Interviewer: What stands out at this site?

Designer: A phenylalanine near the end of the target's chain, the only aromatic residue on a largely helical surface rich in leucines. The target is an ArsR family transcriptional regulator from Pseudomonas, possibly just one domain. All structures here are computed, as is every verdict on whether a mutation helps binding, harms it or leaves it alone.

Interviewer: The target reads: MLPLTALANSDRLRLLYLLSQGERNGSDLESMLGIQQPTLSQHLTVLRREELVKTRREGRQVFNRISTPAALAVIQTLYDQFCAGEAP

Our first baseline, a 90-residue minibinder, reads: MLSSKEFKAILLKALKAKQEIFKLSDEDIREAEEEIKEMDINEEDFADILWTLLVIIAKLEKGKMSKKEAKEALREHIRYIKEEKEAKAQ

This is the structural model for those sequences.
Amino acid sequence: MLPLTALANSDRLRLLYLLSQGERNGSDLESMLGIQQPTLSQHLTVLRREELVKTRREGRQVFNRISTPAALAVIQTLYDQFCAGEAP
Amino acid sequence: MLSSKEFKAILLKALKAKQEIFKLSDEDIREAEEEIKEMDINEEDFADILWTLLVIIAKLEKGKMSKKEAKEALREHIRYIKEEKEAKAQ
């Protein structure tokens, strides 16, 4: 199994990777990335401002998803290449 | 741990995959290859370029940027990174 850290150490790359796998709330992203909420919030704010990410509220949870199909396809293609190249 | 060559190959694959959206000719792709070929890009450079590319794609799909502007923005960003790395190599 390819660990997330072997793919990238950049917070931005790791965030894009996780969001490419599906919708994520902030708590899951913070836990999976191992970064503090203020830093994570800054990255998400940029992505929302540029309309790469949209949010959905469910109760008091906010879920984030990549909202640009072309961008999602690029990210998935790139990470599939990373994962495929490091498989046994 | 990916090499600079592998990062460059991945970036070029992304550009080719979106060639129709960007209205890129085969010549445009070849030019991008040549600009990137001379760069020694690490993971941070790759992240920065990819992030910029994705923002540009989003603006194109939302109609906030023309295809011409998108090509220039990406080329300008790559030039900026190249110049920064050359300055550090001094």

What happens when its Leu2, in the opening loop, goes to Tyr, with Lys59 to Leu and Glu61 to Lys in helix 3?

Designer: The modelled interface deteriorates sharply. Originally, Leu2 touches target Phe82, Lys59 forms a salt bridge with target Glu50, and Glu61 hydrogen-bonds to the backbone of target Ala70. Lysine cannot accept that bond, nor can leucine form the bridge, but the mutant has no reliable pose in which to check the cause.

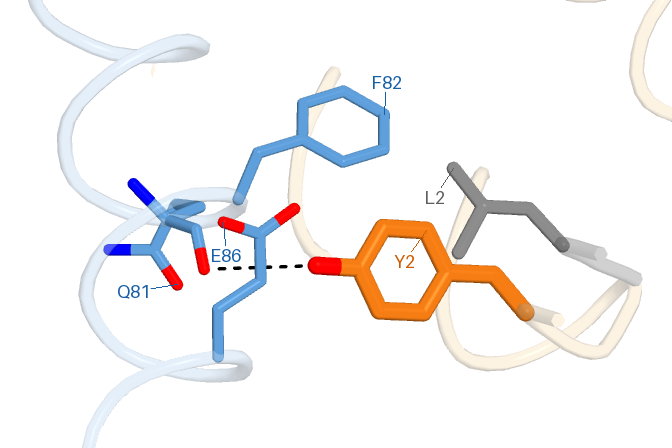
Leu2 to Tyr near target Gln81, Phe82 and Glu86, with the old side chain gray, the new one orange and target residues blue. Dashes in these pictures mark polar contacts in a single prediction; the text counts only contacts that most of the models share.

Interviewer: And Ala17 to Leu, in helix 1?

Designer: That is expected to enhance affinity greatly, and it becomes the baseline. Alanine makes no lasting contact, whereas leucine reaches target Val74 and Thr77, probably filling a nonpolar gap. The binder also shifts: its Phe22 meets target Ala70, and its Lys13 gains target Leu78 and Phe82, though some contacts go, including the one from its Leu2.

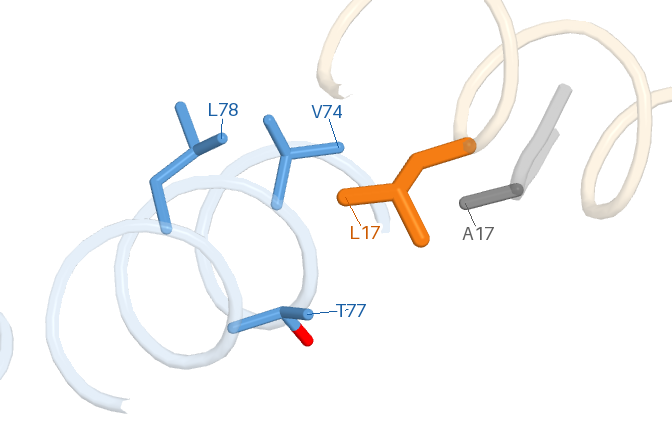
Ala17 to Leu beside target Val74, Thr77 and Leu78.

Interviewer: What about Glu27 to Asp in helix 2, with Glu43 to Ala and Asp45 to Ala in helix 3?

Designer: The modelled interaction gets much weaker. Only Glu43 even brushes the target, at Thr5 and Asn9, and none of the replacements holds a contact. Binder Lys13 loses its packing against target Gln81 and Phe82, but the local contacts don't explain why.

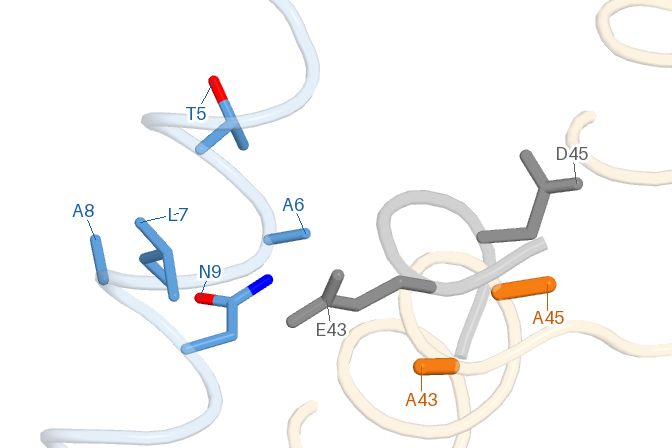
Glu43 to Ala and Asp45 to Ala near target Thr5 through Asn9.

Interviewer: Suppose Lys13 goes to Ser in helix 1, with Val55 to Gly and Ala58 to Ile in helix 3.

Designer: Predicted affinity falls steeply, and no dependable pose emerges. In the baseline, Lys13 lies along target Leu78, Gln81 and Phe82, Val55 against target Glu50, and Ala58 against target Leu52. Serine's shortness, glycine's flexibility or isoleucine's bulk could each be responsible.

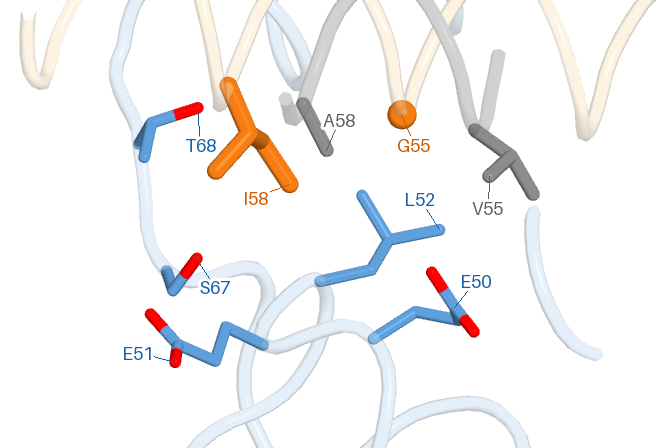
Ala58 to Ile and Val55 to Gly near target Glu50, Leu52 and Thr68.

Interviewer: How do Phe7 to Met, Leu17 to Phe and Ile21 to Leu fare, all in helix 1?

Designer: The modelled interface deteriorates badly. Position 7 loses a faint touch on target Ala6, while 17 keeps target Val74 and Thr77, and 21 keeps target Ala70. Further off, binder Trp51 loses target Leu13 and Leu52. The new shapes may seat the binder differently, but no single mutation can be blamed.

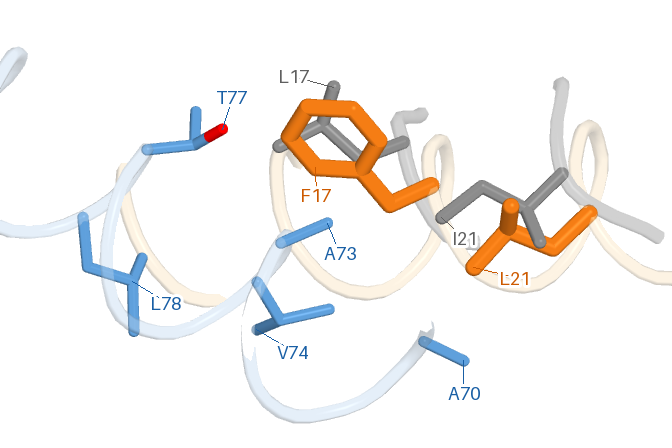
Leu17 to Phe and Ile21 to Leu facing target Ala70, Val74 and Thr77.

Interviewer: Take Trp51 to Phe alone, in helix 3.

Designer: This is expected to reduce affinity substantially. Tryptophan nestles among target Arg12, Leu13, Leu16, Val46, Leu47 and Leu52. Phenylalanine keeps most of those neighbours but loses Leu13, suggesting that the pocket needs the larger double ring.

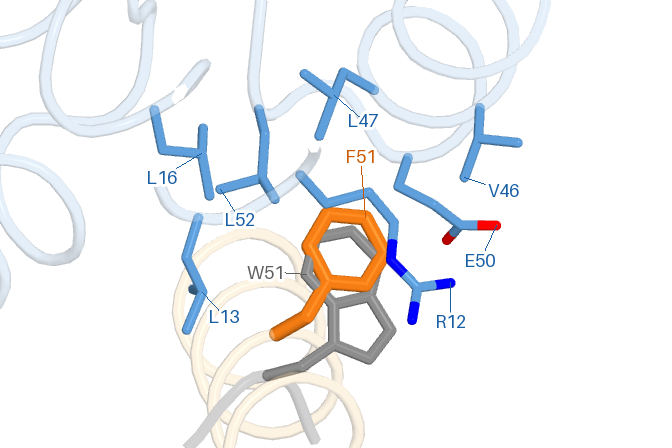
Trp51 to Phe amid target Arg12, Leu13, Leu16, Val46, Leu47 and Leu52.

Interviewer: And Lys59 to Arg, further along that helix?

Designer: The modelled interaction becomes far weaker. Lysine now only grazes target Glu50, and arginine makes a salt bridge with it. However, the binder moves, and its Ile21 and Phe22 leave target Ala70. Despite new contacts elsewhere, the bridge seems to come with a poorer overall fit.

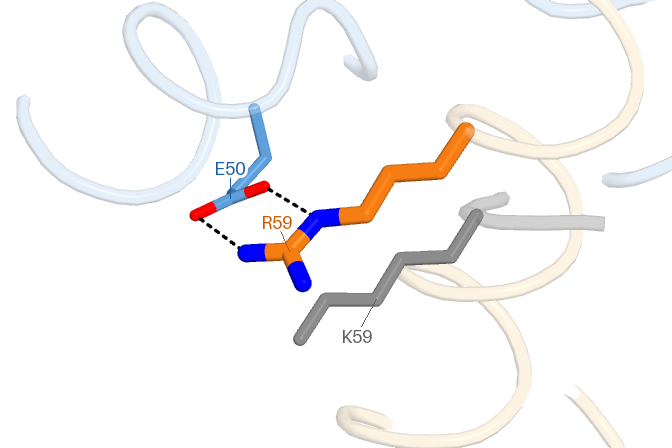
Lys59 to Arg beside target Glu50.

Interviewer: What comes of Glu43 to Ala and Leu54 to Phe in helix 3, with Glu76 to Asp in helix 4?

Designer: The modelled interface improves, and this mutant becomes the baseline. Leu54 touches target Val74 and Ile75; phenylalanine keeps those and adds Leu13, Leu16, Leu52 and Ala71. Position 43 stays marginal and 76 stays clear of the target. Fuller hydrophobic packing is the likeliest explanation, though the ring is never tested alone.

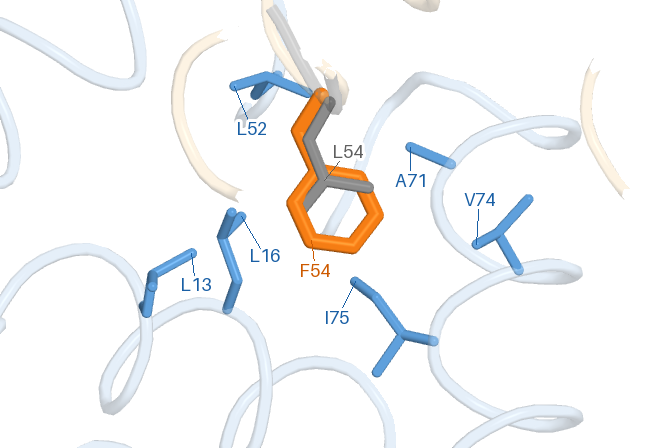
Leu54 to Phe among target Leu13, Leu16, Leu52, Ala71, Val74 and Ile75.

Interviewer: What does Lys62 to Arg do, at the end of helix 3?

Designer: Predicted affinity is essentially unchanged, so the baseline keeps lysine. It already rests on target Glu51 and hydrogen-bonds to the backbone of target Ser67. Arginine adds a salt bridge to that glutamate and further hydrogen bonds, including to target Thr68. Perhaps these barely repay the cost of displacing water.

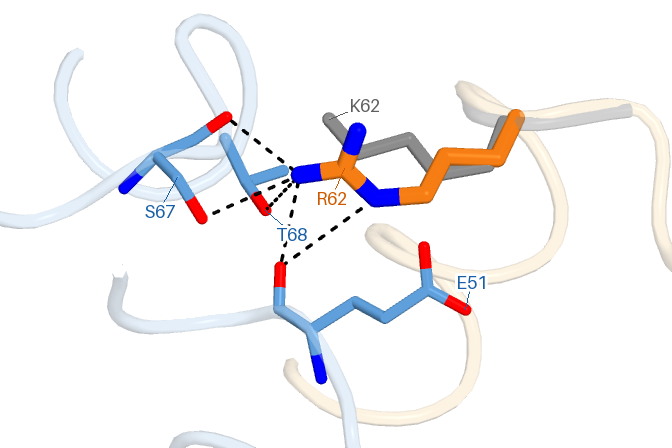
Lys62 to Arg near target Glu51, Ser67 and Thr68.

Interviewer: And Lys13 to Leu, by itself?

Designer: The modelled interface deteriorates severely, with no trustworthy pose. Lysine lays its carbon chain against target Leu78 and Phe82 while hydrogen-bonding to target Gln81. Leucine is shorter and lacks the polar tip, so it presumably cannot do both jobs.

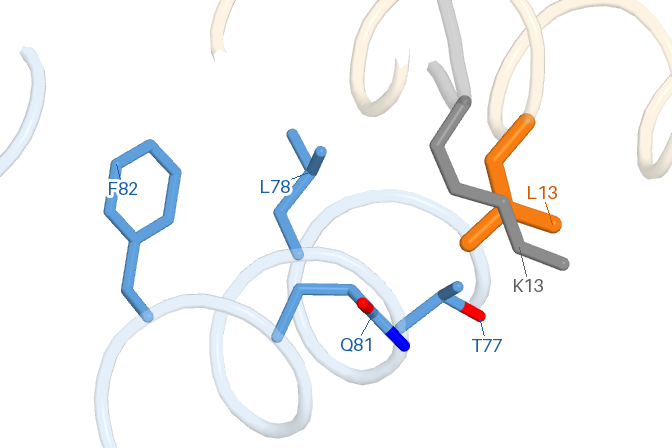
Lys13 to Leu near target Thr77, Leu78, Gln81 and Phe82.

Interviewer: How about Leu2 to Ile and Lys13 to Asn, plus Phe46 to Val in helix 3?

Designer: Together they are expected to reduce affinity greatly. Asparagine keeps a hydrogen bond to target Gln81 but loses Leu78 and Phe82. Binder position 2 trades target Ala6 for Phe82, and valine gives up Phe46's contact with target Leu2. Lost packing is a plausible cause, though the blame can't be divided.

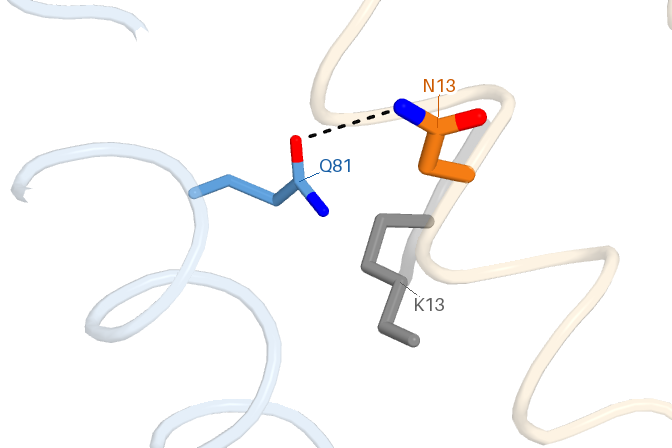
Lys13 to Asn beside target Gln81, with the old binder laid onto the new pose.

Interviewer: What of Ile21 to Met, Ala43 to Leu and Lys62 to Gly?

Designer: The modelled interaction weakens markedly. Methionine still meets target Ala70, and leucine goes beyond alanine's faint touch to pack against target Leu7 and Asn9. But position 62 loses target Glu51 and Ser67, and binder Lys13 loses its hydrogen bond. Those losses may outweigh the added packing.

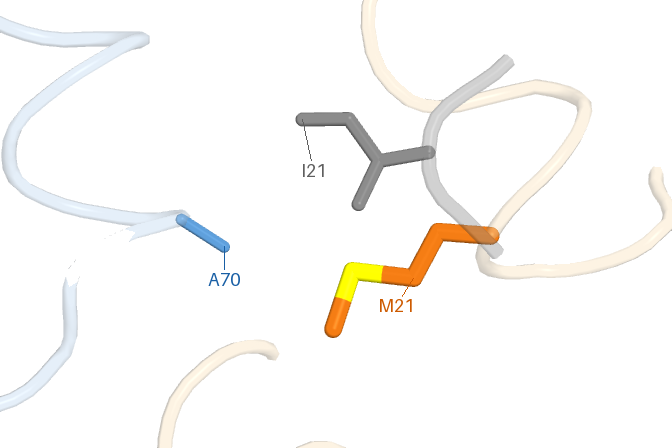
Ile21 to Met beside target Ala70, with the old binder laid onto the new pose.

Interviewer: Consider Leu50 to Ala, in helix 3.

Designer: Predicted affinity drops a long way. Both side chains touch target Leu13, yet with alanine, binder Trp51 loses that residue and binder Phe46 loses target Leu2. Leucine's bulk probably supports its aromatic neighbours.

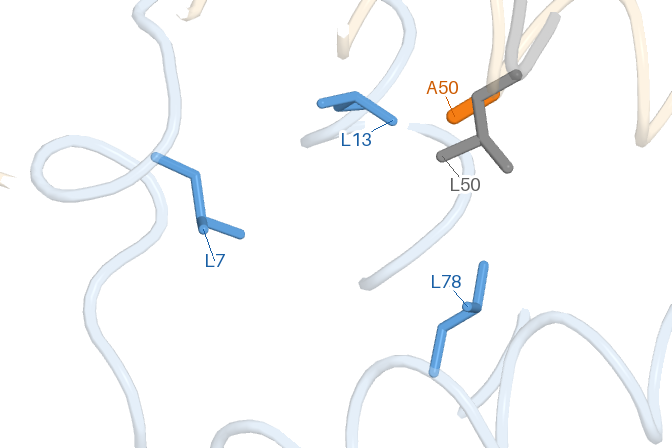
Leu50 to Ala near target Leu7, Leu13 and Leu78.

Interviewer: And Phe46 to Trp?

Designer: Here the modelled interface deteriorates heavily. Phenylalanine rests on target Leu2, while tryptophan finds no stable partner. Helix 3 gains contacts around target Asn9 and Ser10, but binder Ala14 and Leu17 leave target Leu78. Since the smaller valine also loses its contact, this spot may need a particular shape.

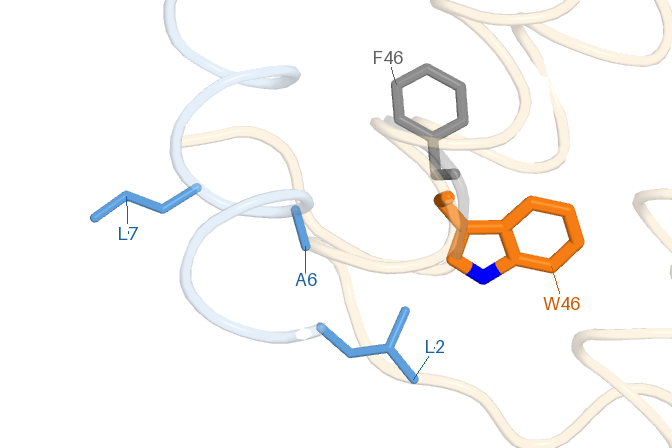
Phe46 to Trp near target Leu2, Ala6 and Leu7.

Interviewer: What happens with Ala43 to Val, Val55 to Ala and Glu61 to Arg?

Designer: The modelled interaction gets much weaker, and the binder has no convincing placement. In the baseline, Ala43 skims target Asn9, Val55 leans on target Glu50, and Glu61 touches target Thr68 and bonds to the Ala70 backbone. Arginine, like lysine earlier, cannot accept that bond, but neither is tested alone.

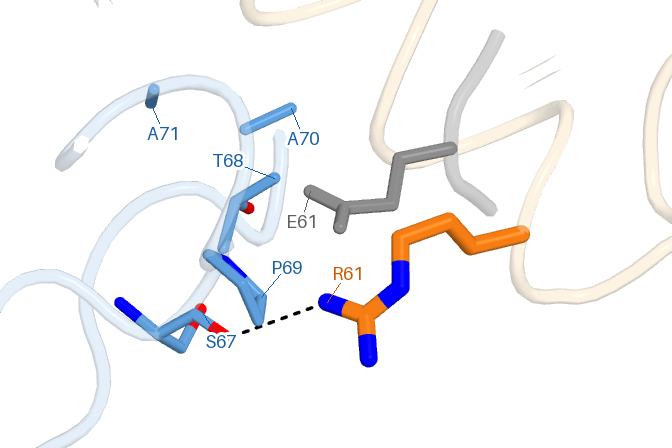
Glu61 to Arg near target Ser67 through Ala71.

Interviewer: And Lys13 to Met?

Designer: It is expected to reduce affinity drastically, and the pose is again uncertain. Methionine resembles the flexible chain that lysine lays on target Leu78 and Phe82, but cannot donate a hydrogen bond to target Gln81. Alongside the leucine and asparagine mutants, this suggests that both reach and a polar tip matter.

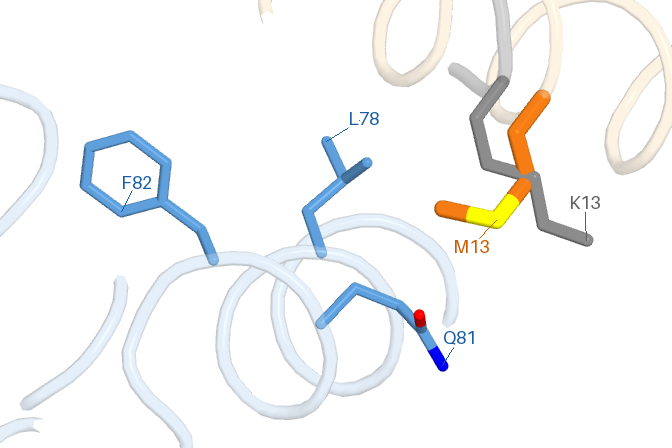
Lys13 to Met near target Leu78, Gln81 and Phe82.

Interviewer: Which design comes out best overall?

Designer: The one carrying Ala17 to Leu, Glu43 to Ala, Leu54 to Phe and Glu76 to Asp. Its modelled interface is confidently placed and greatly improved over the start.

Its sequence is: MLSSKEFKAILLKALKLKQEIFKLSDEDIREAEEEIKEMDINAEDFADILWTLFVIIAKLEKGKMSKKEAKEALRDHIRYIKEEKEAKAQ

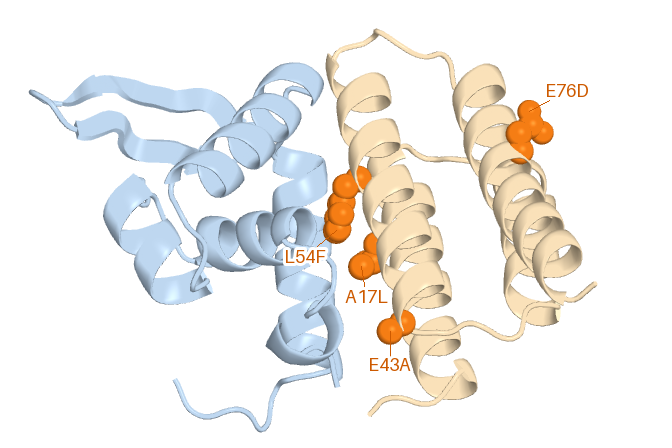
The final complex, with the target pale blue, the binder pale orange and side chains differing from the start as orange spheres.

Interviewer: So what does this target want from a binder?

Designer: The predictions favor a well-filled hydrophobic core. On helix 3, that means Trp51 and probably Phe54 against the target's Leu13, Leu16 and Leu52, supported by Leu50 and Phe46. On helix 1, they favor Leu17 against target Val74 and Thr77, and Lys13 combining a long chain with a hydrogen bond to target Gln81. Binder Glu61 and Lys62 seem worth keeping for their bonds to the target's backbone, though arginine also serves at 62. They argue against shrinking positions 50 or 51, enlarging 46, making 13 purely nonpolar, or counting on extra salt bridges to target Glu50 and Glu51.